User: The target is an Fe/B12 periplasmic-binding domain-containing protein from Bacillaceae.

Target sequence: MWQQLQSLLKRNETASVFIFDRGRRLYVMGYTGLPTSLYHSSGFQPGELVKKIIDAEQGYKEITLDLIPDYAGDRIFLLLPENPLSKLATMELMESPLWHSLPAVKNGHAYLVDAVKWNSSDAFTREKLMGVLPRLLGQSP

Starting nanobody, numbered sequentially along its chain: QVQLVESGGGLVQPGRSLRLSCAASGYISDIPYAAWYRQAPGKQRELVASITRNDRTYYADSVKGRFTISRDNGKNTVYLQMNSLKPEDTAVYYCNVNFTEYWGQGTQVTVSS

Predicted structure:
């Protein structure tokens, strides 16, 4: 699974997962949801601050917008929630100067993905993720 | 599903101009955020320019003052006007709307003497 994608990844490449939820509150995911499928010895690694969340046994942590650069990895997965206010906040972030300043955004390594489809810990979600990762990571079919 | 088709690339001499077009179809009737990226062989894809729903624009430092992004919402089309082209602008150019997971095949721009 991850070995098939390893040629698309640099060694020790980091990823971060962000979601707005409960209105305009921003969270970085820790050990639950999409990260359970992303963080693998042959896959993505958490960055230093995300690792602290995981080591503290937190599923996620609320952060302020100005902290996004500190938590952002080499790749960013921005989850699109269904809640209308949170969805609006997600779109506003993508339009902001802060977002455009992020290395992952500048390099085309930021991805908007549906939270309902992707922010789960089950094998079905992992299988779907592996099917779309080549396209997200820029590998041509 | 969303479909993106880039066009307008070609081979040109340094100092010349090209205008790229990106036609968006499928579920997109308005383009609230659009961006042009480029990727040269052996390099990472990089953001070149973007335009928001409030018509605020962003440009990479390497193209600022030479490239202009615009859009025509009536045609669901995004444009990139590229003036004063340099060899380092050689790349495949891709458009992306709303950071969707869908990417087209891109359009090749080659700047060579």
């Amino acid at each position: 699974m991850w070995q098939q994608l390893q040629s698309l990844l640099k060694r020790n490449e980091t990823a971060s997962v962000f979601i707005f939820d409960r209105g305009r509150r921003l969270y970085v995911m820790g050990y639950t949801g999409l990260p359970t499928s992303l963080y693998h010895s042959s896959g993505f690694q958490p960055g230093e601050l995300v690792k602290k969340i995981i080591d503290a046994e937190q599923g996620y942590k609320e952060i302020t917008l100005d902290l996004i650069p500190d938590y952002a990895g080499d790749r960013i997965f921005l989850l699109l929630p269904e809640n209308p206010l949170s969805k609006l906040a997600t779109m506003e972030l993508m339009e902001s100067p802060l977002w455009h300043s992020l290395p992952a955004v500048k390099n085309g390594h930021a991805y908007l993905v549906d939270a309902v489809k992707w922010n789960s810990s089950d094998a079905f979600t992992r299988e779907k993720l592996m099917g779309v990762l080549p396209r997200l990571l820029g590998q041509s079919p | 599903q969303v479909q993106l088709v880039e066009s307008g690339g070609g081979l040109v001499q340094p100092g010349r101009s090209l205008r790229l077009s990106c036609a968006a179809s499928g579920y997109i009737s308005d383009i609230p955020y659009a961006a042009w990226y480029r990727q040269a062989p052996g390099k990472q894809r990089e953001l070149v320019a973007s335009i928001t729903r409030n018509d605020r624009t962003y440009y990479a430092d390497s193209v600022k003052g030479r490239f202009t992004i615009s859009r025509d919402n009536g045609k669901n089309t995004v444009y990139l006007q590229m003036n004063s082209l340099k060899p380092e602008d050689t790349a495949v150019y891709y458009c992306n709307v709303n950071f969707t997971e869908y990417w087209g095949q891109g359009t090749q721009v080659t700047v060579s003497s």

All structures and outcomes discussed here are computed predictions, plausible but untested by experiment.

Does the nanobody with Tyr33Asn and Arg53Lys bind better than the starting template?

Model: No, predicted binding is on a par, so the template stays. In CDR1, Tyr33 hydrogen-bonds to target His100, whereas Asn33 only grazes target Met94 and Glu95. In CDR2, position 53 trades a faint contact with target Met91 for one with Glu95. Binder Phe99 gains a backbone hydrogen bond with target Leu112, and binder Trp103 meets target Pro141, perhaps offsetting the lost bond.

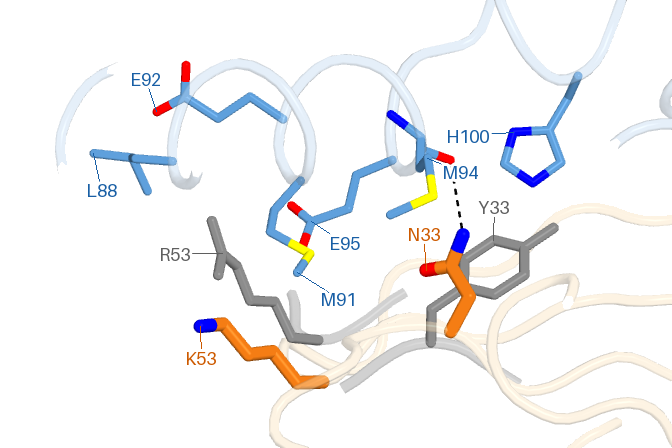
Tyr33Asn and Arg53Lys, with old side chains in gray, new ones in orange, and target residues including Met91, Glu95 and His100 in blue. Only one of the repeated predictions is pictured each time, with dashes for its possible hydrogen bonds; only those that persist from model to model count as bonds in the text.

User: Suppose Phe99Trp were present. Would the nanobody become a poorer binder?

Model: Yes, a poorer one, by prediction. Phe99, in CDR3, rests against the target's Met94, Trp99 and Leu112. With tryptophan there, the binder cannot be placed reliably, so its new contacts are unknown. The larger ring may not fit this hydrophobic patch.

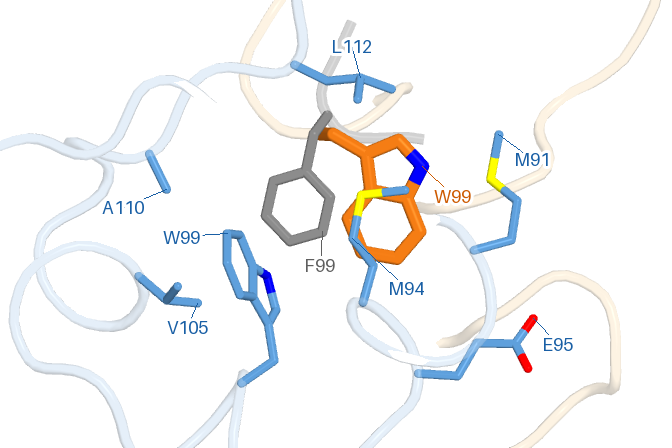
Binder Phe99Trp beside target Met94, Trp99 and Leu112.

User: What does Glu101Leu do to binding?

Model: It strengthens predicted binding, and this variant becomes the template. Glu101, in CDR3, forms a salt bridge with target Arg135 and lies against Leu136. Leucine gives up the bridge but nestles among target Tyr111, Val113, Trp118 and Leu136, while binder Phe99 gains a backbone hydrogen bond with target Leu112. Covering these largely nonpolar side chains appears to be worth more than the charge pair.

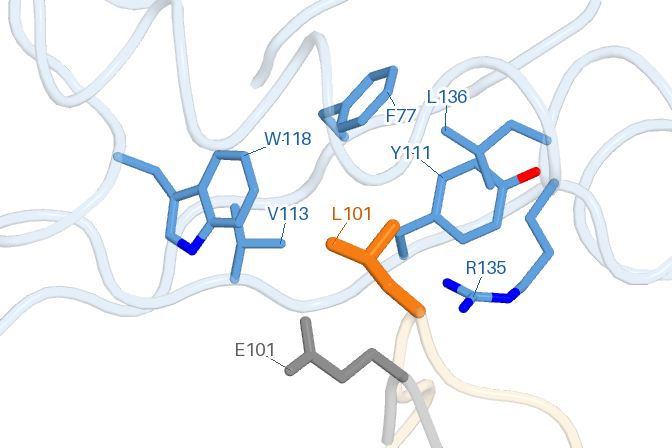
Glu101Leu with target Tyr111, Val113, Trp118, Arg135 and Leu136.

User: Is the Thr52Arg variant a stronger binder than this template?

Model: No, it is predicted to be weaker. Thr52, in CDR2, sits against target Glu95. Arginine hydrogen-bonds to that residue's backbone and reaches target His100, but binder Tyr33 and Ser50 both lose their hydrogen bonds to the histidine. The long side chain seems to disturb more than it adds.

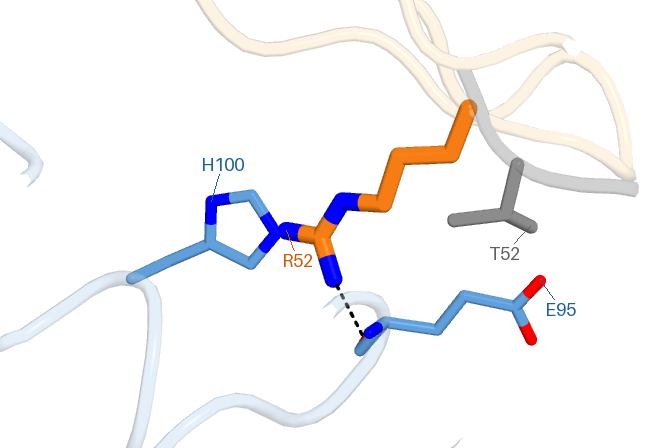
Thr52Arg with target Glu95 and His100.

User: Do Arg53Ser and Leu101Gln together bring about stronger binding?

Model: No, modelled binding weakens. In the current template, Arg53 forms a salt bridge with target Glu95; serine makes no lasting contact. Gln101 replaces leucine's hydrophobic contacts with a backbone hydrogen bond to target Arg135. Binder Arg56 settles against target Glu95, but the hydrogen bonds from binder Tyr33 and Phe99 disappear. Lost packing at 101 is a plausible cause, though this step does not separate the substitutions.

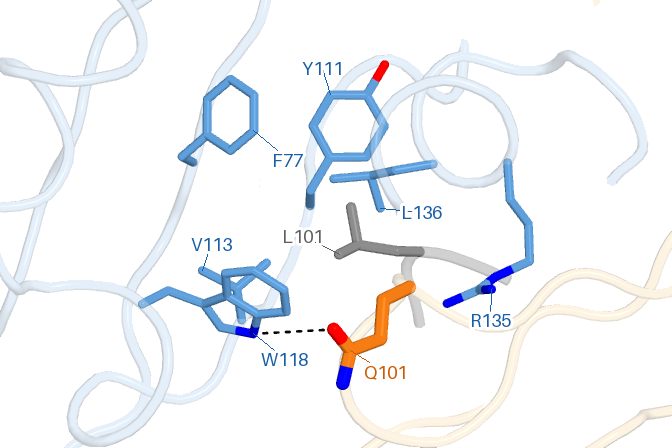
Leu101Gln with target Tyr111, Trp118, Arg135 and Leu136.

User: Compared with the template, does the version with Arg53Ile and Tyr58Asn have improved binding?

Model: No, predicted binding declines. Ile53 cannot keep the salt bridge and only brushes target Glu95. Also in CDR2, Asn58 scarcely reaches target His100, which the tyrosine ring lies against, and binder Tyr33 and Ser50 lose their hydrogen bonds to it. Either substitution could contribute.

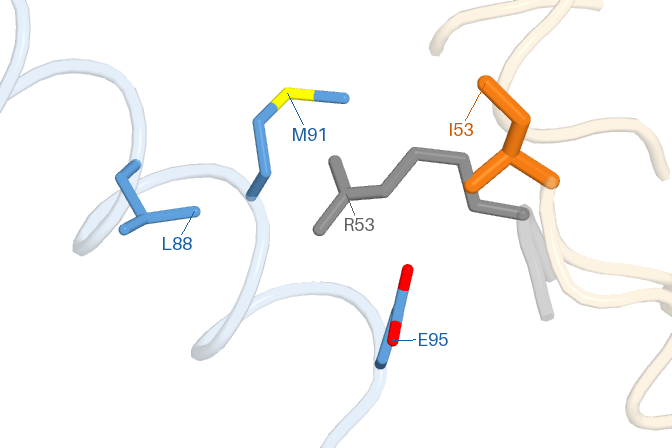
Arg53Ile near target Leu88, Met91 and Glu95.

User: Would Tyr33Arg make this a poorer binder?

Model: Yes, a far poorer one is predicted. Tyrosine hydrogen-bonds to target His100, while the arginine variant has no dependable binding arrangement. A long, charged side chain may be hard to accommodate near target Met94 and His100, but no contacts are available to confirm this.

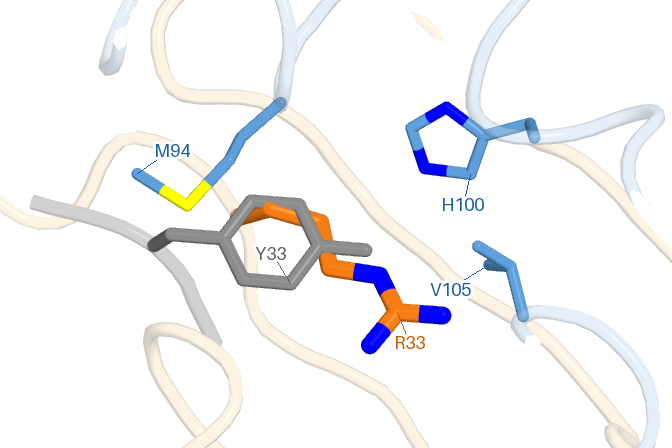
Tyr33Arg with target Met94, His100 and Val105.

User: What do Thr52Lys, Arg53Val, Asn98Val and Leu101Val do together?

Model: They greatly weaken predicted binding. In the template, Thr52 and Arg53 engage target Glu95, Asn98 in CDR3 grazes target Leu112, and Leu101 covers the patch around target Tyr111. The variant's position on the target is uncertain, and the loss cannot be assigned to any one substitution.

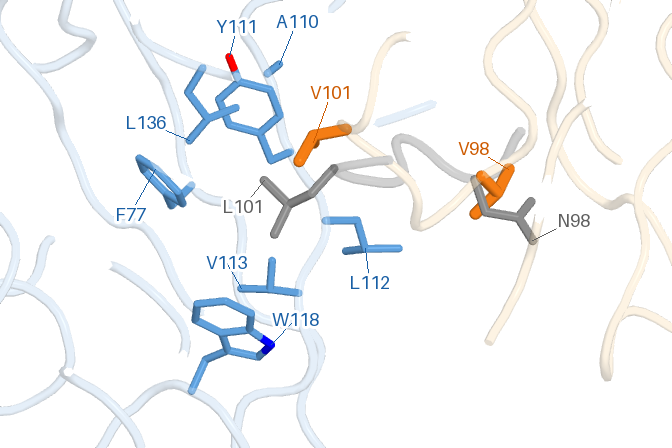
Leu101Val and Asn98Val, with the variant laid onto the template's pose, near target Tyr111, Leu112 and Leu136.

User: Is the variant with Tyr58His and Phe99Ile a stronger binder?

Model: No, it is computed to be much weaker. Tyr58 normally leans on target His100, while Phe99 contacts target Met94, Trp99, Val105 and the strand from Ala110 to Leu112. With both replaced, no trustworthy complex emerges. Reshaping either packing surface could be responsible.

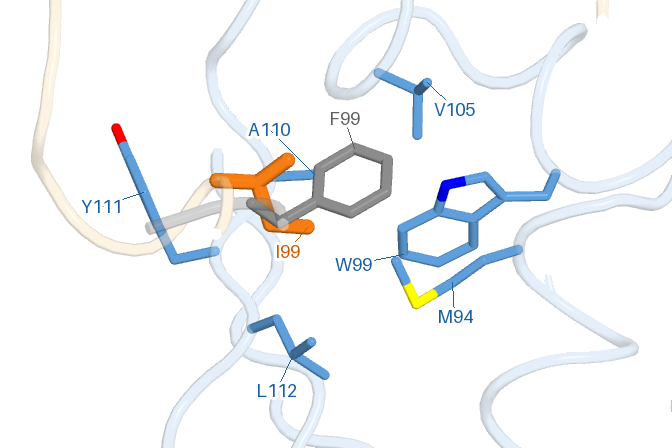
Binder Phe99Ile with target Met94, Trp99, Val105 and Leu112.

User: Does combining Tyr33Arg, Ser50Thr, Arg53Ile and Leu101Val bring about stronger binding?

Model: No, expected binding falls sharply. This step alters both residues that hydrogen-bond to target His100, Tyr33 and CDR2's Ser50, along with the partner of target Glu95 and the hydrophobic contact at 101. The new contacts cannot be established. Tyr33Arg is very damaging alone, so the result says little about the others.

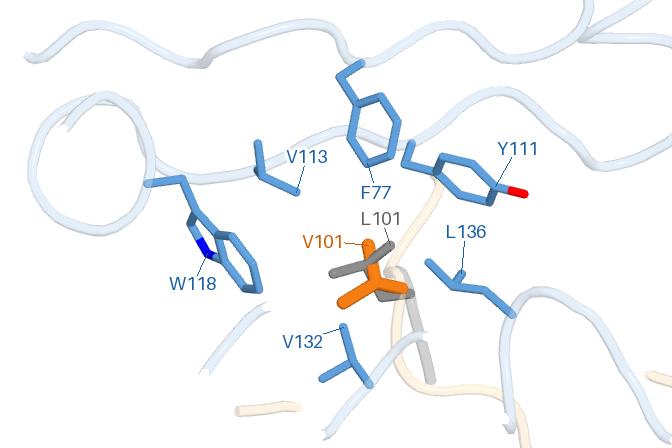
Leu101Val with target Tyr111, Val113, Trp118 and Leu136.

User: Does binding improve over the template with Tyr33Ala, Arg53Pro, Asn98Lys and Tyr102Arg?

Model: No, predicted binding declines steeply. Alanine cannot make Tyr33's hydrogen bond to target His100, nor proline Arg53's salt bridge with target Glu95. In CDR3, positive charges replace Asn98, near target Leu112, and Tyr102, which rests on target Val132. Any of these might hurt, but the complex is too uncertain to show which.

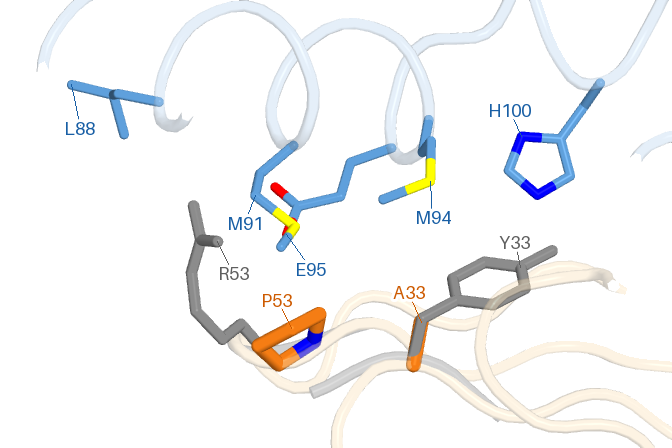
Tyr33Ala and Arg53Pro, with the variant laid onto the template's pose, near target Met91, Glu95 and His100.

User: Suppose Phe99Ile were present alone. Would the nanobody bind more poorly?

Model: Yes, much more poorly in the prediction. Isoleucine loses phenylalanine's broad packing and its backbone hydrogen bond with target Leu112, which it now hardly reaches. The interface also rearranges: binder Tyr33 trades its bond to target His100 for contact with Met94, and binder Arg53 loses its salt bridge. New hydrogen bonds from binder Arg45 to the backbone of target Asn107, and from binder Thr52 to target Glu95, do not compensate. Hydrophobicity alone seems insufficient at 99; isoleucine's branch next to the backbone may be the obstacle.

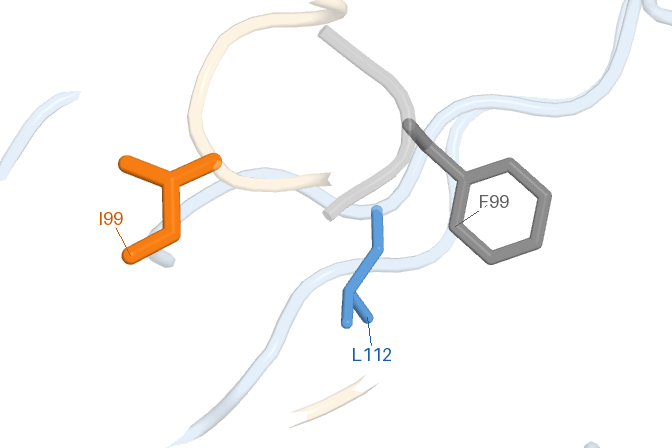
Phe99Ile beside target Leu112, with the old binder laid onto the new pose.

User: What does Asn98Ile do to binding?

Model: It weakens modelled binding severely. Asn98 only skims target Leu112, yet the isoleucine variant finds no reliable placement. The contacts do not explain this; asparagine may help shape CDR3.

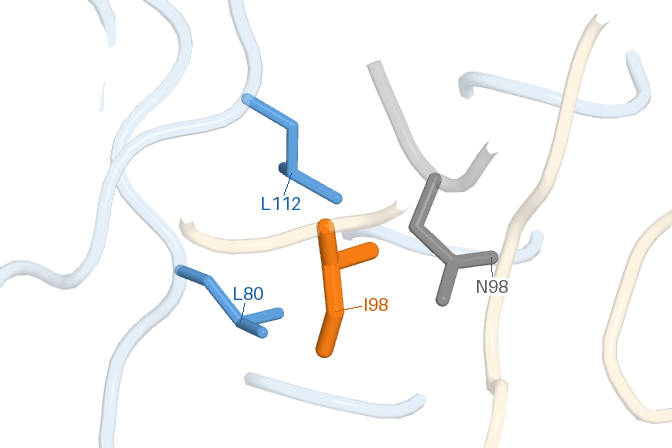
Asn98Ile with target Leu80 and Leu112.

User: Is the Tyr33Leu variant a stronger binder than the template?

Model: Yes, it is predicted to be stronger and becomes the template, retaining Glu101Leu. Leucine gives up the hydrogen bond to target His100 and lies against Glu95, while framework Trp103 of the binder gains contact with target Pro141. That hydrogen bond is apparently dispensable, and a compact nonpolar side chain may fit this helical surface better.

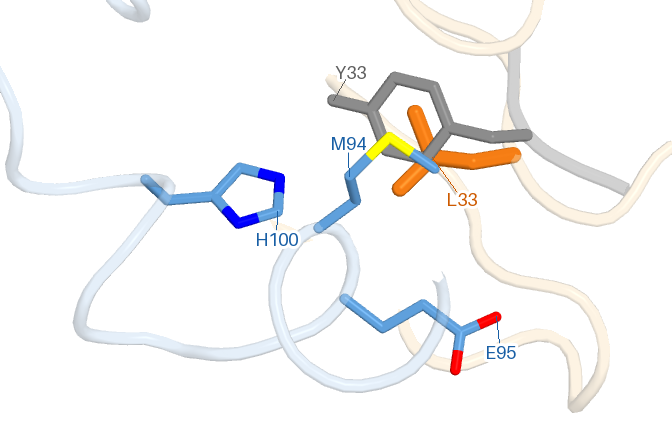
Tyr33Leu with target Met94, Glu95 and His100.

User: Do Pro32Leu, Leu33Tyr, Arg53Ser and Phe99Leu bring about stronger binding?

Model: Yes, stronger binding is predicted, and all four enter the template. In CDR1, Leu32 keeps proline's contact with target Met91, and the restored Tyr33 meets target Met94 and hydrogen-bonds to His100, replacing leucine's contact with Glu95. Ser53 lets go of target Glu95, which gains a hydrogen bond from binder Asn54.

Leu99 drops phenylalanine's contacts with target Met94 and Val105, but fits against target Trp99, Tyr111 and Leu112 and preserves the backbone hydrogen bond. Binder Leu101 shifts from target Val113 to Val132. Leucine branches farther from the backbone than isoleucine, which may be why it is tolerated at 99, though no single substitution can be credited with the gain.

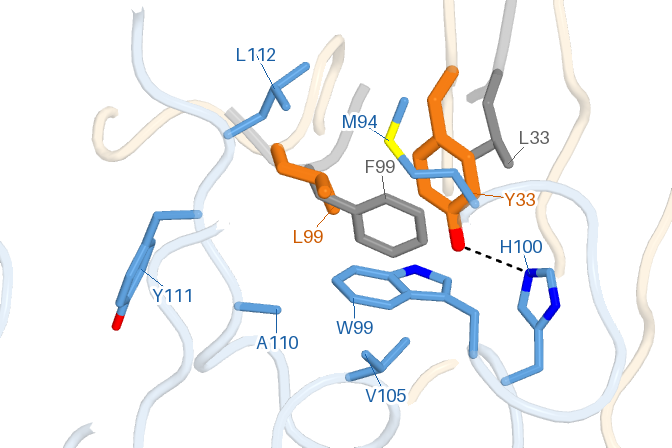
Binder Phe99Leu and Leu33Tyr with target Met94, Trp99, His100 and Leu112.

User: Compared with that template, does the version with Tyr33Ser, Arg56Gly, Thr100Ser and Leu101Gln bind better?

Model: No, predicted binding drops a long way. Ser33 loses tyrosine's hold on target Met94 and His100. The light contacts of CDR2's Arg56 with target Glu95 and CDR3's Thr100 with target Tyr111 also vanish. Where Leu101 presses on target Tyr111, Val132 and Leu136, glutamine merely brushes Arg135, Leu136 and Gln139. Binder Tyr102 leaves target Arg135, although binder Arg45 reaches target Ser140. The combined loss of packing probably matters, echoing the earlier step containing Leu101Gln.

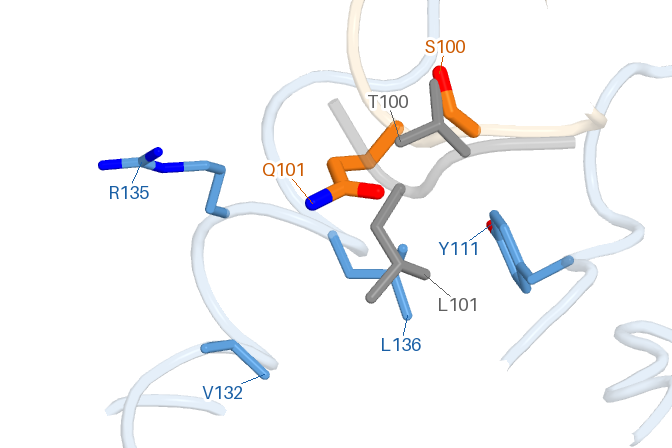
Leu101Gln and Thr100Ser with target Tyr111, Val132, Arg135 and Leu136.

User: Suppose Tyr33Ile and Thr52Ala were present. Would this be a poorer binder?

Model: No, a better one is predicted, and both join the template. Ile33 keeps the contact with target Met94 without bonding to His100, and Ala52 touches target Glu95 more lightly than threonine does. Binder Leu32 now also reaches target Leu80 and Met94, and binder Leu101 adds target Arg135. The smaller side chains may let CDR1 settle closer, though their separate effects are unknown.

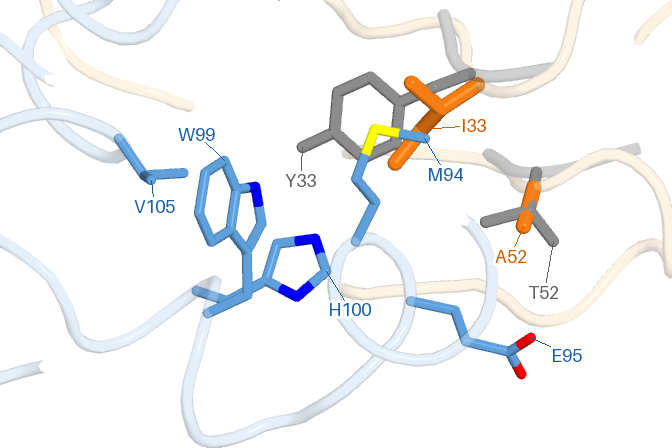
Tyr33Ile and Thr52Ala with target Met94, Glu95 and His100.

User: What does Tyr102Glu do to binding?

Model: Nothing notable; predicted binding holds steady, and the template keeps tyrosine. Tyr102 lies against target Arg135, whereas glutamate forms a salt bridge with it, and binder Leu101 loses its contact with that arginine. The charge pair may simply balance the lost packing and the cost of shedding water.

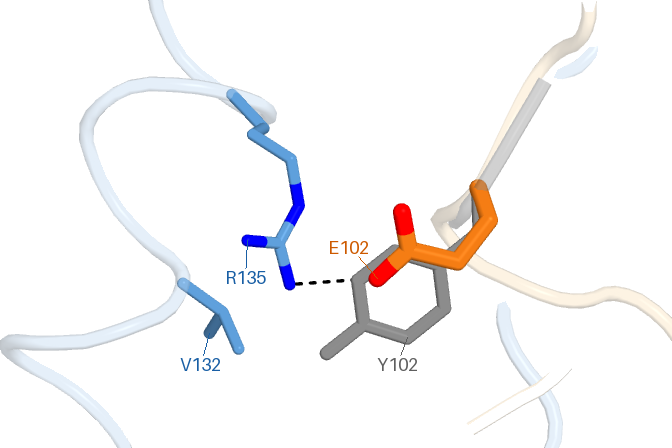
Tyr102Glu with target Val132 and Arg135.

User: Which design is best overall?

Model: It carries Pro32Leu, Tyr33Ile, Thr52Ala, Arg53Ser, Phe99Leu and Glu101Leu. It is predicted to bind far better than the starting nanobody, and its interface is modelled with confidence.

Its sequence: QVQLVESGGGLVQPGRSLRLSCAASGYISDILIAAWYRQAPGKQRELVASIASNDRTYYADSVKGRFTISRDNGKNTVYLQMNSLKPEDTAVYYCNVNLTLYWGQGTQVTVSS

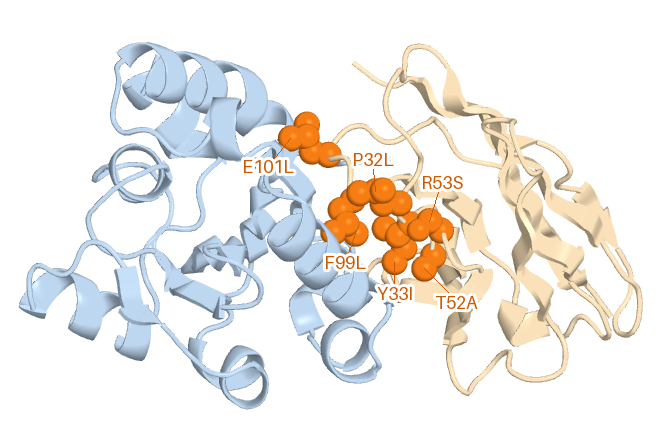
The whole final complex, with the target in pale blue, the binder in pale orange, and side chains that differ from the start as orange spheres.

User: What does this target want from a binder?

Model: The predictions favor well-fitted hydrophobic side chains in CDR3 and CDR1. Leucine at binder position 101 covers target Tyr111, Val132, Arg135 and Leu136. Position 99 suits leucine or phenylalanine, lying against target Met94 and Trp99 while its backbone pairs with the target strand at Leu112. In CDR1, leucine at 32 and leucine or isoleucine at 33 meet the target helix bearing Met91 and Met94. Only the leucines at 101 and 33 show a gain as single substitutions.

Around these, the best design keeps binder Ser50 and Tyr58 on target His100, and binder Asn54 and Arg56 on target Glu95. Its framework contributes too, with Tyr37 and Leu47 hydrogen-bonding to the target backbone at Val105 and Lys106, although neither is varied here.

The predictions argue against tryptophan or isoleucine at binder position 99, arginine at 33 or 52, glutamate and probably glutamine at 101, and replacing Asn98 despite its faint contact. They give little reason to pursue salt bridges with target Arg135 at the expense of close nonpolar packing.